Designing a minibinder against a Bacillales SDR oxidoreductase

The target is an NAD(P)-dependent oxidoreductase of the SDR family from Bacillales, and the sequence used here may be a single domain of it. Its site consists of largely hydrophobic strands with their neighboring helices and loops.

Target sequence: RNNVQIVTIDLYKVNDIQNAIEKLDKPIDILINCAGNNYFVPALEVSEENWQKIIDVNLKGTFFLSQSIAKKMISDGIKGKIVNIGSQHGVVANGLRAPYCISKFGLIGLTKVLALEWSTFNILVNCVSPTYVKN

The binder has 72 residues and meets this site with two helices and two strands.

Starting design: DDDEEFEVEALLEEIVEALEGVDEDDEDDVEEAKERVLPIARKILKALDDNDYKRILVYFRFPSGKPFILVI

Co-folded model of the target and the binder:
Amino acid sequence: RNNVQIVTIDLYKVNDIQNAIEKLDKPIDILINCAGNNYFVPALEVSEENWQKIIDVNLKGTFFLSQSIAKKMISDGIKGKIVNIGSQHGVVANGLRAPYCISKFGLIGLTKVLALEWSTFNILVNCVSPTYVKN
Amino acid sequence: DDDEEFEVEALLEEIVEALEGVDEDDEDDVEEAKERVLPIARKILKALDDNDYKRILVYFRFPSGKPFILVI
């Protein structure tokens, strides 16, 4: 059966994110955070608007969506998994991407803190690199 | 070199490509995009679990930068 849904979210109404997640009638087993965006401009020329767009999508959205999903997983008794995509193929941490690079480092810290705090709920939080991963 | 994490990342890139050019304010365009995304979403489910019962939520953005959630 085709159960694919697209739900838009408003990062200025964080409580609406939790309400939308709570209205999902089935448990969520896995969250994949992959909304990162890049923005090419010299650091001296970064506008506040583009800074905010990158930070809001890459960090604020990831954090609060993960928070809402973790609450649902706990409430539903799910031993869930949250996977944060750290970088995409071909993205280089050379200059011209200060807000993106900052958000990428922030995502690593976010992943580590949530992994520590949510391990007691059996929720795994990991960050995936685009480089080769041995398995 | 084909591990589960690498395969899922490639499939997520396919979803991003399937959404390229989509006007998120055009309901018909979004509905058509769902049809392109559905078979890729099914591959993600299979890659992550041999059972078809896991529900996956993916946090994405449109080309405009507007965020959305894909529920699979």

All structures and binding effects described here come from computation, and none is an experimental measurement. Each variant mutates the running best, initially the starting design, and is compared with it.

The first variant changes valine 16 to glycine, at a position in the binder's first helix with no lasting target contact. It ranks higher and becomes the running best. Gly16 makes no steady contact either. Elsewhere, binder Leu57 gains target Ile69 and binder Leu12 loses target Ile85, which does not clearly explain the result.

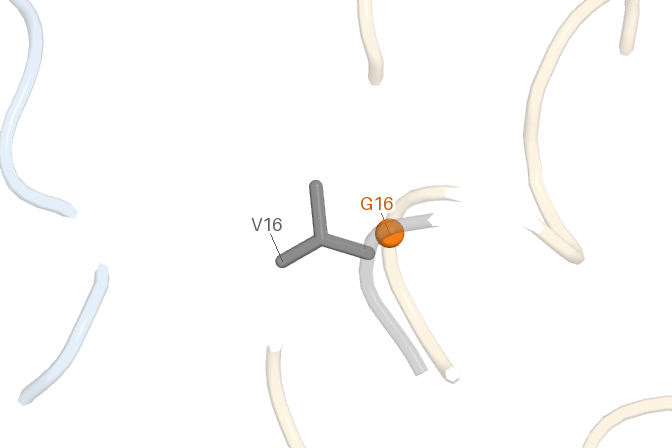
Valine 16 to glycine, with the old side chain gray and the new orange; target residues, blue in close-ups, are too distant to appear here. In every panel, a dashed line is a polar contact in that particular model; only those that persist from model to model count as bonds in the text.

Glutamate 9, which rests against target Pro130, is mutated to aspartate. The modelled interface deteriorates, so Glu9 stays. The shorter acid still touches the same proline, and the contacts leave the difference unexplained.

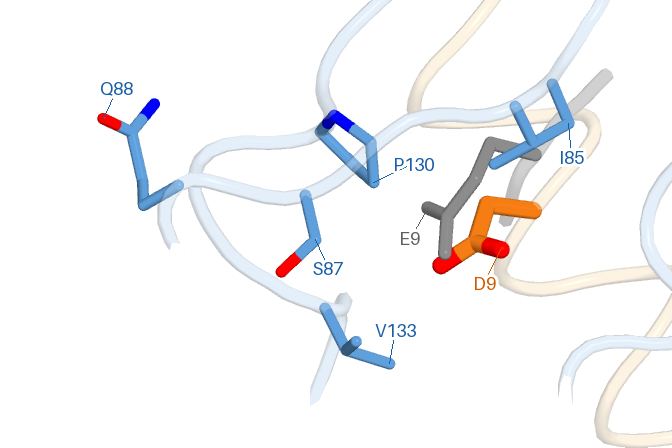
Glutamate 9 to aspartate, with target Ile85, Ser87, Gln88, Pro130 and Val133.

In the first strand, isoleucine 56 to methionine replaces a side chain lying against target Ile30 and Ile32. This variant ranks lower. Methionine keeps both partners, but among other shifts binder Leu57 loses target Ile28. A branched, strand-favoring residue may fit here better than a flexible one.

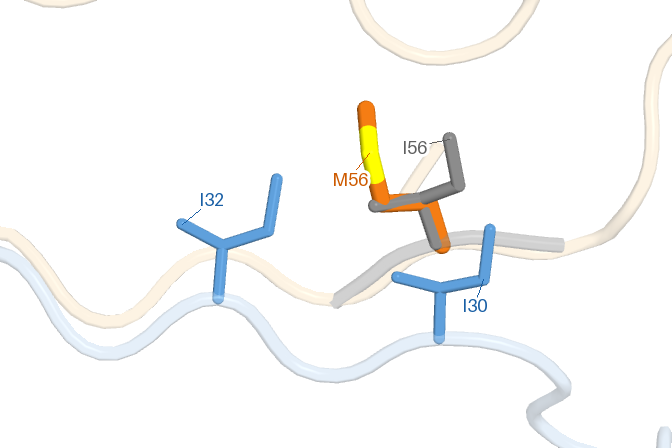
Isoleucine 56 to methionine, beside target Ile30 and Ile32.

Arginine 61 to threonine alters a residue that touches target Ala35 and Asn37 and hydrogen-bonds to the backbone of target Gly36. The mutation is predicted to improve binding and is carried forward. Thr61 retains only Ala35, while binder Leu12 regains target Ile85 and other helix contacts shift. Threonine's preference for strands may outweigh the lost hydrogen bond.

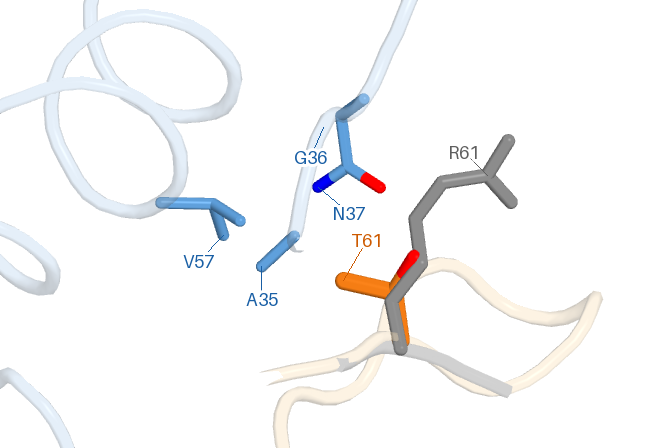
Arginine 61 to threonine, with target Ala35, Gly36, Asn37 and Val57.

The next variant combines glutamate 9 to arginine, lysine 66 to histidine and valine 71 to histidine. Glu9 touches target Val128 and Pro130, Lys66 has no steady partner, and Val71 pairs with target Gln5. The combination comes out far behind in the prediction. Arg9 loses Val128, His66 remains free, and His71 adds a hydrogen bond to Gln5. A polar ring may suit position 71 poorly, but no mutation is isolated.

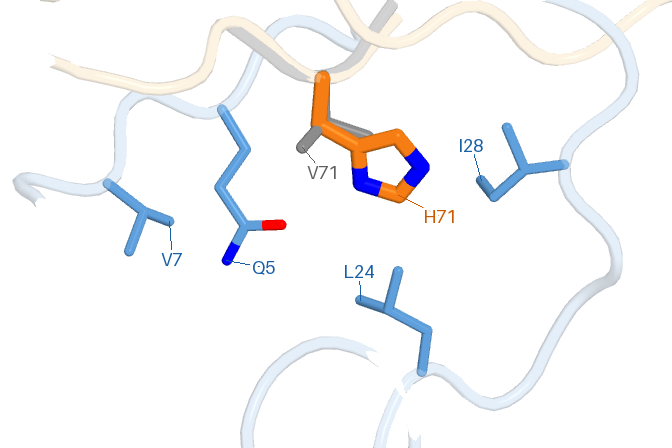
Valine 71 to histidine, with target Gln5, Val7, Leu24 and Ile28.

Proline 67 to serine changes a second-strand residue that pairs with the backbone of target Ile9 and leans on Ile9 and Leu11. The variant is predicted to bind much more weakly. Serine preserves these contacts, so the cause may be the loss of proline's rigidity or its nonpolar ring.

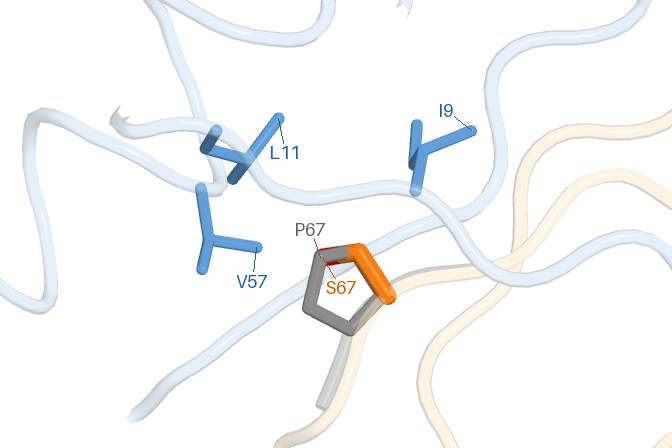
Proline 67 to serine, with target Ile9, Leu11 and Val57.

Tyrosine 59 is mutated to alanine. The tyrosine sits among target Ile9, Asn33, Ala35, Gly61, Thr62 and Leu65 and hydrogen-bonds to the backbone of target Val57. The modelled interface deteriorates sharply. Ala59 keeps only the backbone pairing with target Ile32, Cys34 and Ala35, which suggests that pairing cannot make up for an emptied pocket.

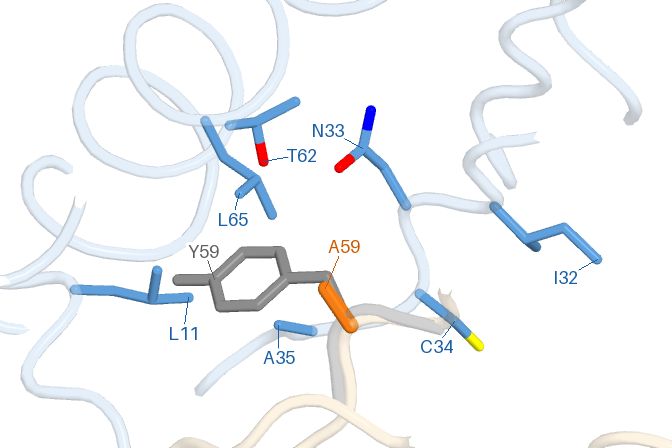
Tyrosine 59 to alanine, with target Asn33, Ala35, Thr62 and Leu65 among the residues drawn.

Valine 37 to isoleucine, leucine 48 to tyrosine and valine 71 to isoleucine come together. Val37 has no steady partner, Leu48 touches target Ile30, and Val71 pairs with target Gln5. The variant comes out ahead in the prediction, and all three mutations enter the running best. Ile37 now reaches target Val4, the other two keep their partners, and binder Leu38 and Arg42 meet target Arg1. Slightly larger side chains may fill the interface better, though the credit cannot be divided.

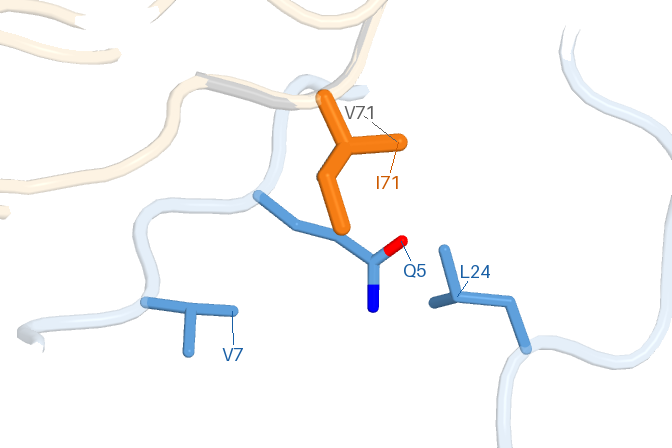
Valine 71 to isoleucine, with target Gln5, Val7 and Leu24.

Another variant joins aspartate 49 to lysine and lysine 54 to arginine with tyrosine 59 to alanine. Asp49 has no regular contact, Lys54 engages target Arg1 and Asp29, and Tyr59 fills its pocket. This set is predicted to impair binding. Lys49 finds no partner, Arg54 only grazes Asp29, and Ala59 again vacates the pocket, which is probably enough to account for the result.

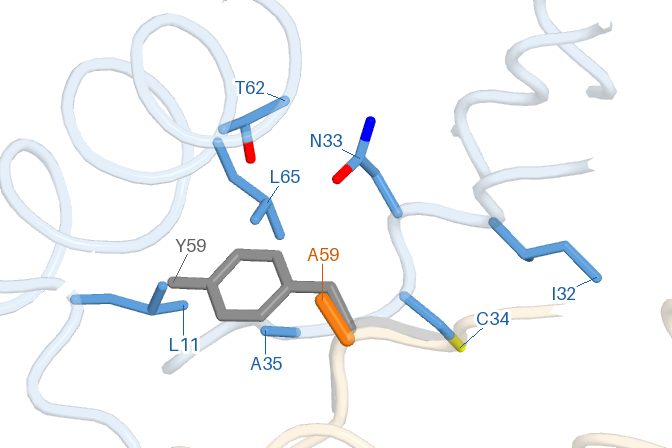
Tyrosine 59 to alanine, near target Leu11, Ile32, Cys34, Thr62 and Leu65.

Phenylalanine 60, which lies against target Cys34, is changed to alanine. The ranking is essentially unchanged, and the running best keeps Phe60. Alanine merely brushes target Cys34 and Ala35, so the ring appears to contribute much less than its neighbor, binder Tyr59.

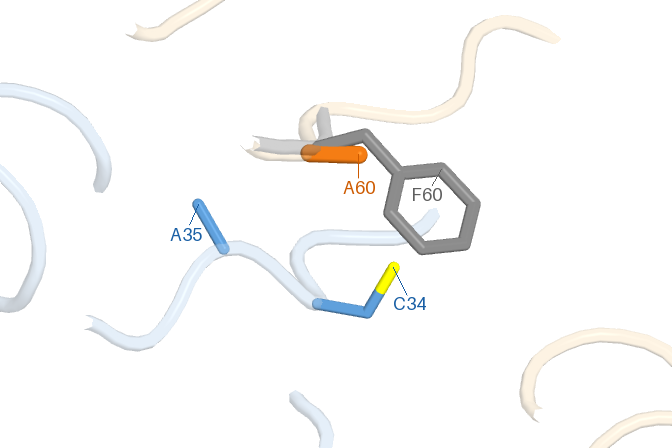
Phenylalanine 60 to alanine, beside target Cys34 and Ala35.

Tyrosine 59 to phenylalanine is combined with phenylalanine 60 to histidine and isoleucine 72 to valine. Tyr59 occupies the pocket, Phe60 touches target Cys34, and Ile72 touches target Val4 and makes a backbone hydrogen bond to target Arg1. The variant ranks lower. Phe59 fills the pocket without the hydrogen bond to target Val57, His60 keeps Cys34, and Val72 loses both partners. The missing hydroxyl and the loosened chain end are both plausible causes.

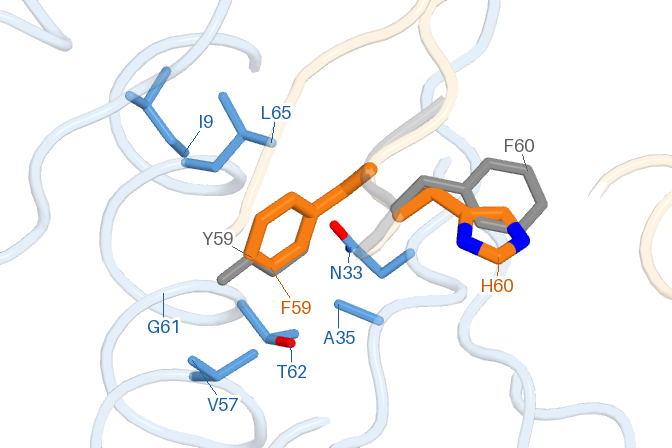
Tyrosine 59 to phenylalanine and phenylalanine 60 to histidine, with target residues including Ile9, Val57, Thr62 and Leu65.

Next come phenylalanine 6 to leucine, glutamate 9 to arginine and tyrosine 48 to phenylalanine. Phe6 has no lasting partner, Glu9 touches target Pro130, and Tyr48 touches target Ile30. The variant comes out about level in the prediction and is not adopted. Arg9 adds hydrogen bonds to the backbones of target Gly86 and Val128, and Phe48 adds target Ile32. Extra contacts evidently need not raise a design's rank.

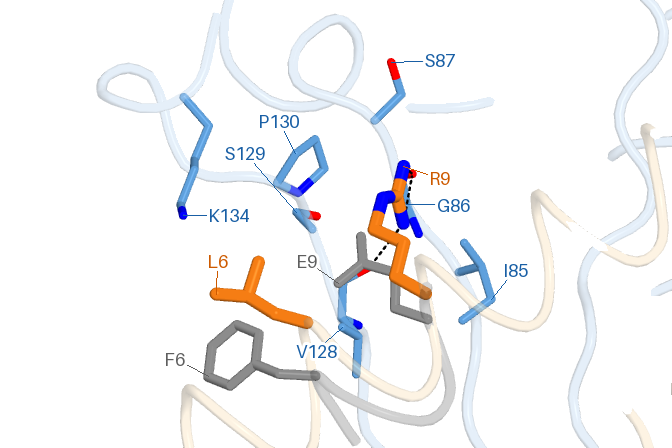
Glutamate 9 to arginine and phenylalanine 6 to leucine, with target residues including Gly86, Val128 and Pro130.

Leucine 12 to alanine shortens a first-helix side chain that meets target Ile32, Cys34 and Ile85. Binding is predicted to weaken. Ala12 reaches only Cys34, and although binder Val8 and Val58 pick up nearby contacts, this hydrophobic patch seems to need leucine's bulk.

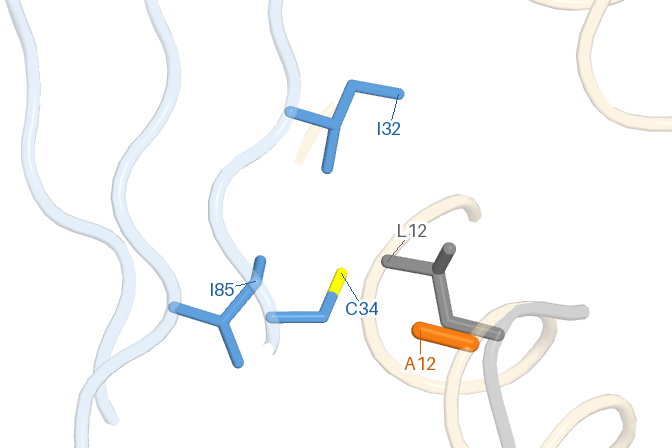
Leucine 12 to alanine, with target Ile32, Cys34 and Ile85.

Phenylalanine 6 to arginine, isoleucine 69 to leucine and isoleucine 72 to valine form the next variant. In the binder, Phe6 lacks a steady partner, Ile69 pairs with target Val7 and touches target Ile9 and Leu65, and Ile72 holds target Arg1 and Val4. The design ranks far lower. Arg6 stays free and Leu69 preserves its contacts, but Val72 only skims target Asn3, and the binder's second helix loses contacts with Arg1. A looser hold on the target's amino terminus may contribute.

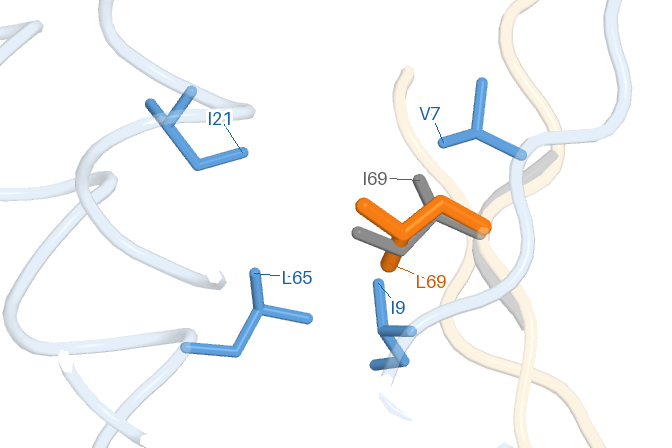
Isoleucine 69 to leucine, with target Val7, Ile9, Ile21 and Leu65.

Glutamate 9 to tyrosine is tried with phenylalanine 62 to histidine and isoleucine 71 to tyrosine. Glu9 rests on target Pro130, Phe62 grazes target Ile6 and Thr8, and Ile71 pairs with target Gln5. The modelled interface deteriorates greatly. Tyr9 adds target Ile85 and Tyr71 adds target Leu24, while His62 has no regular contact and binder Leu45 loses target Arg1. A bulky ring at position 71 may again be a poor fit, but the three effects cannot be separated.

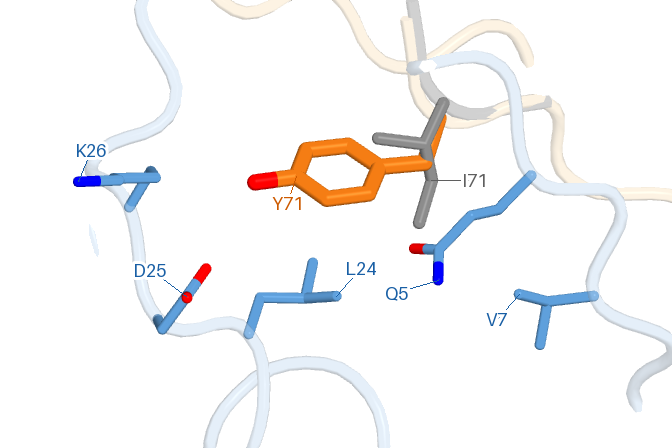
Isoleucine 71 to tyrosine, with target Gln5, Val7, Leu24, Asp25 and Lys26.

Isoleucine 69 to leucine is then made alone, at the binder residue that meets target Val7, Ile9 and Leu65. Predicted binding hardly changes, and the binder keeps Ile69. Leucine holds the same partners, despite some losses elsewhere. The large drop in the earlier variant containing Leu69 therefore probably involves binder Arg6, Val72 or the mutations acting together.

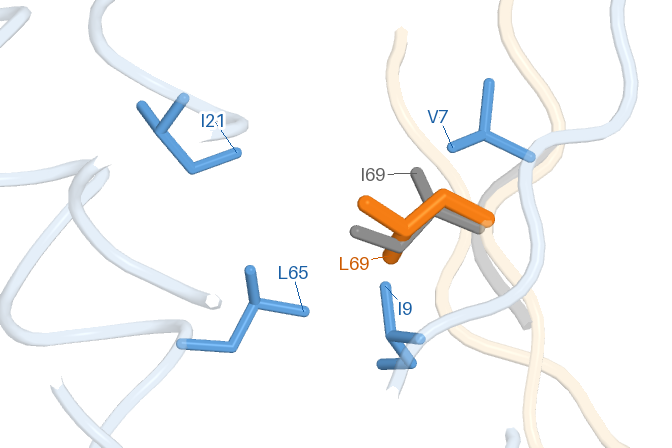
Isoleucine 69 to leucine, beside target Val7, Ile9, Ile21 and Leu65.

Aspartate 2 to tyrosine accompanies tyrosine 48 to lysine and phenylalanine 60 to methionine. Asp2 has no consistent partner, Tyr48 lies on target Ile30, and Phe60 on target Cys34. The variant comes out behind in the prediction. Tyr2 stays free and the other two keep their partners, yet the binder's first helix loses target Ile85, Val128 and Pro130. A charge beside nonpolar Ile30 may be unfavorable, although Lys48 is not tested alone.

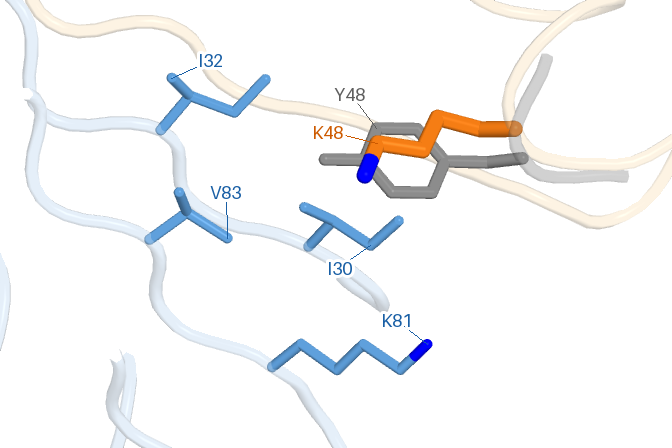
Tyrosine 48 to lysine, with target Ile30, Ile32, Lys81 and Val83.

Valine 8 to alanine, isoleucine 56 to alanine and tyrosine 59 to glycine are made together. Val8 brushes target Ile32, Ile56 lies against target Ile30 and Ile32, and Tyr59 sits in its pocket. This variant is predicted to bind far more weakly. Ala8 loses its contact, Ala56 only skims Ile30, and Gly59 retains just the backbone pairing. The empty pocket is probably a major cause, as with alanine at that position, and the other truncations may add to it.

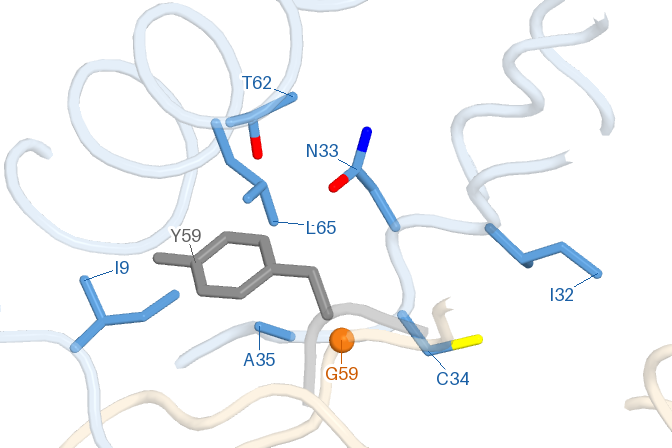
Tyrosine 59 to glycine, with target residues including Ile9, Asn33, Thr62 and Leu65.

The overall best design carries valine 16 to glycine, valine 37 to isoleucine, leucine 48 to tyrosine, arginine 61 to threonine and valine 71 to isoleucine. It ranks far higher than the starting design, and its interface is predicted with confidence.

Final design: DDDEEFEVEALLEEIGEALEGVDEDDEDDVEEAKERILPIARKILKAYDDNDYKRILVYFTFPSGKPFILII

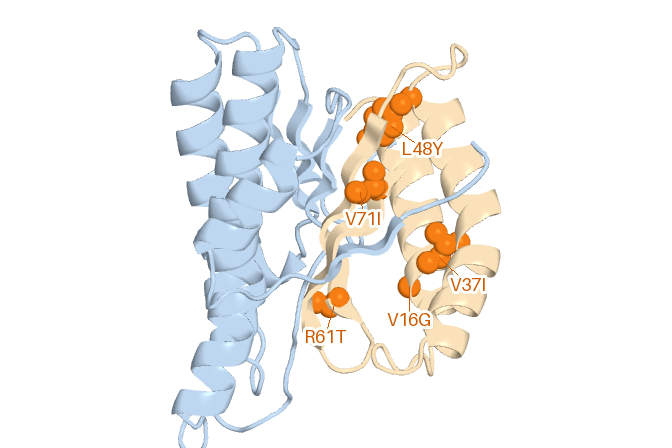
The whole final complex, with the target pale blue, the binder pale orange and the side chains that differ from the start as orange spheres.

Against this target, the predictions favor a binder with two strands that pair with the target's backbone, one along Asp29 to Ala35 and the other along Gln5 to Ile9. On that frame they favor tyrosine at binder position 59, filling the pocket by target Thr62 and Leu65, and proline at position 67, against target Ile9 and Leu11. Hydrophobic side chains support these anchors, with leucine preferred to alanine at binder position 12 and isoleucine to methionine at 56. Threonine is preferred to arginine at 61, and glycine to valine at 16 for reasons the contacts do not reveal. Binder Ile37, Tyr48 and Ile71 are favored as a group, while position 60 tolerates alanine and position 69 leucine.

The predictions argue against truncating binder Tyr59 or Leu12, replacing Pro67 with serine, and shortening Glu9 to aspartate. Polar rings at position 71, lysine at 48 and valine at 72 also deserve caution, although that evidence comes only from combined mutations.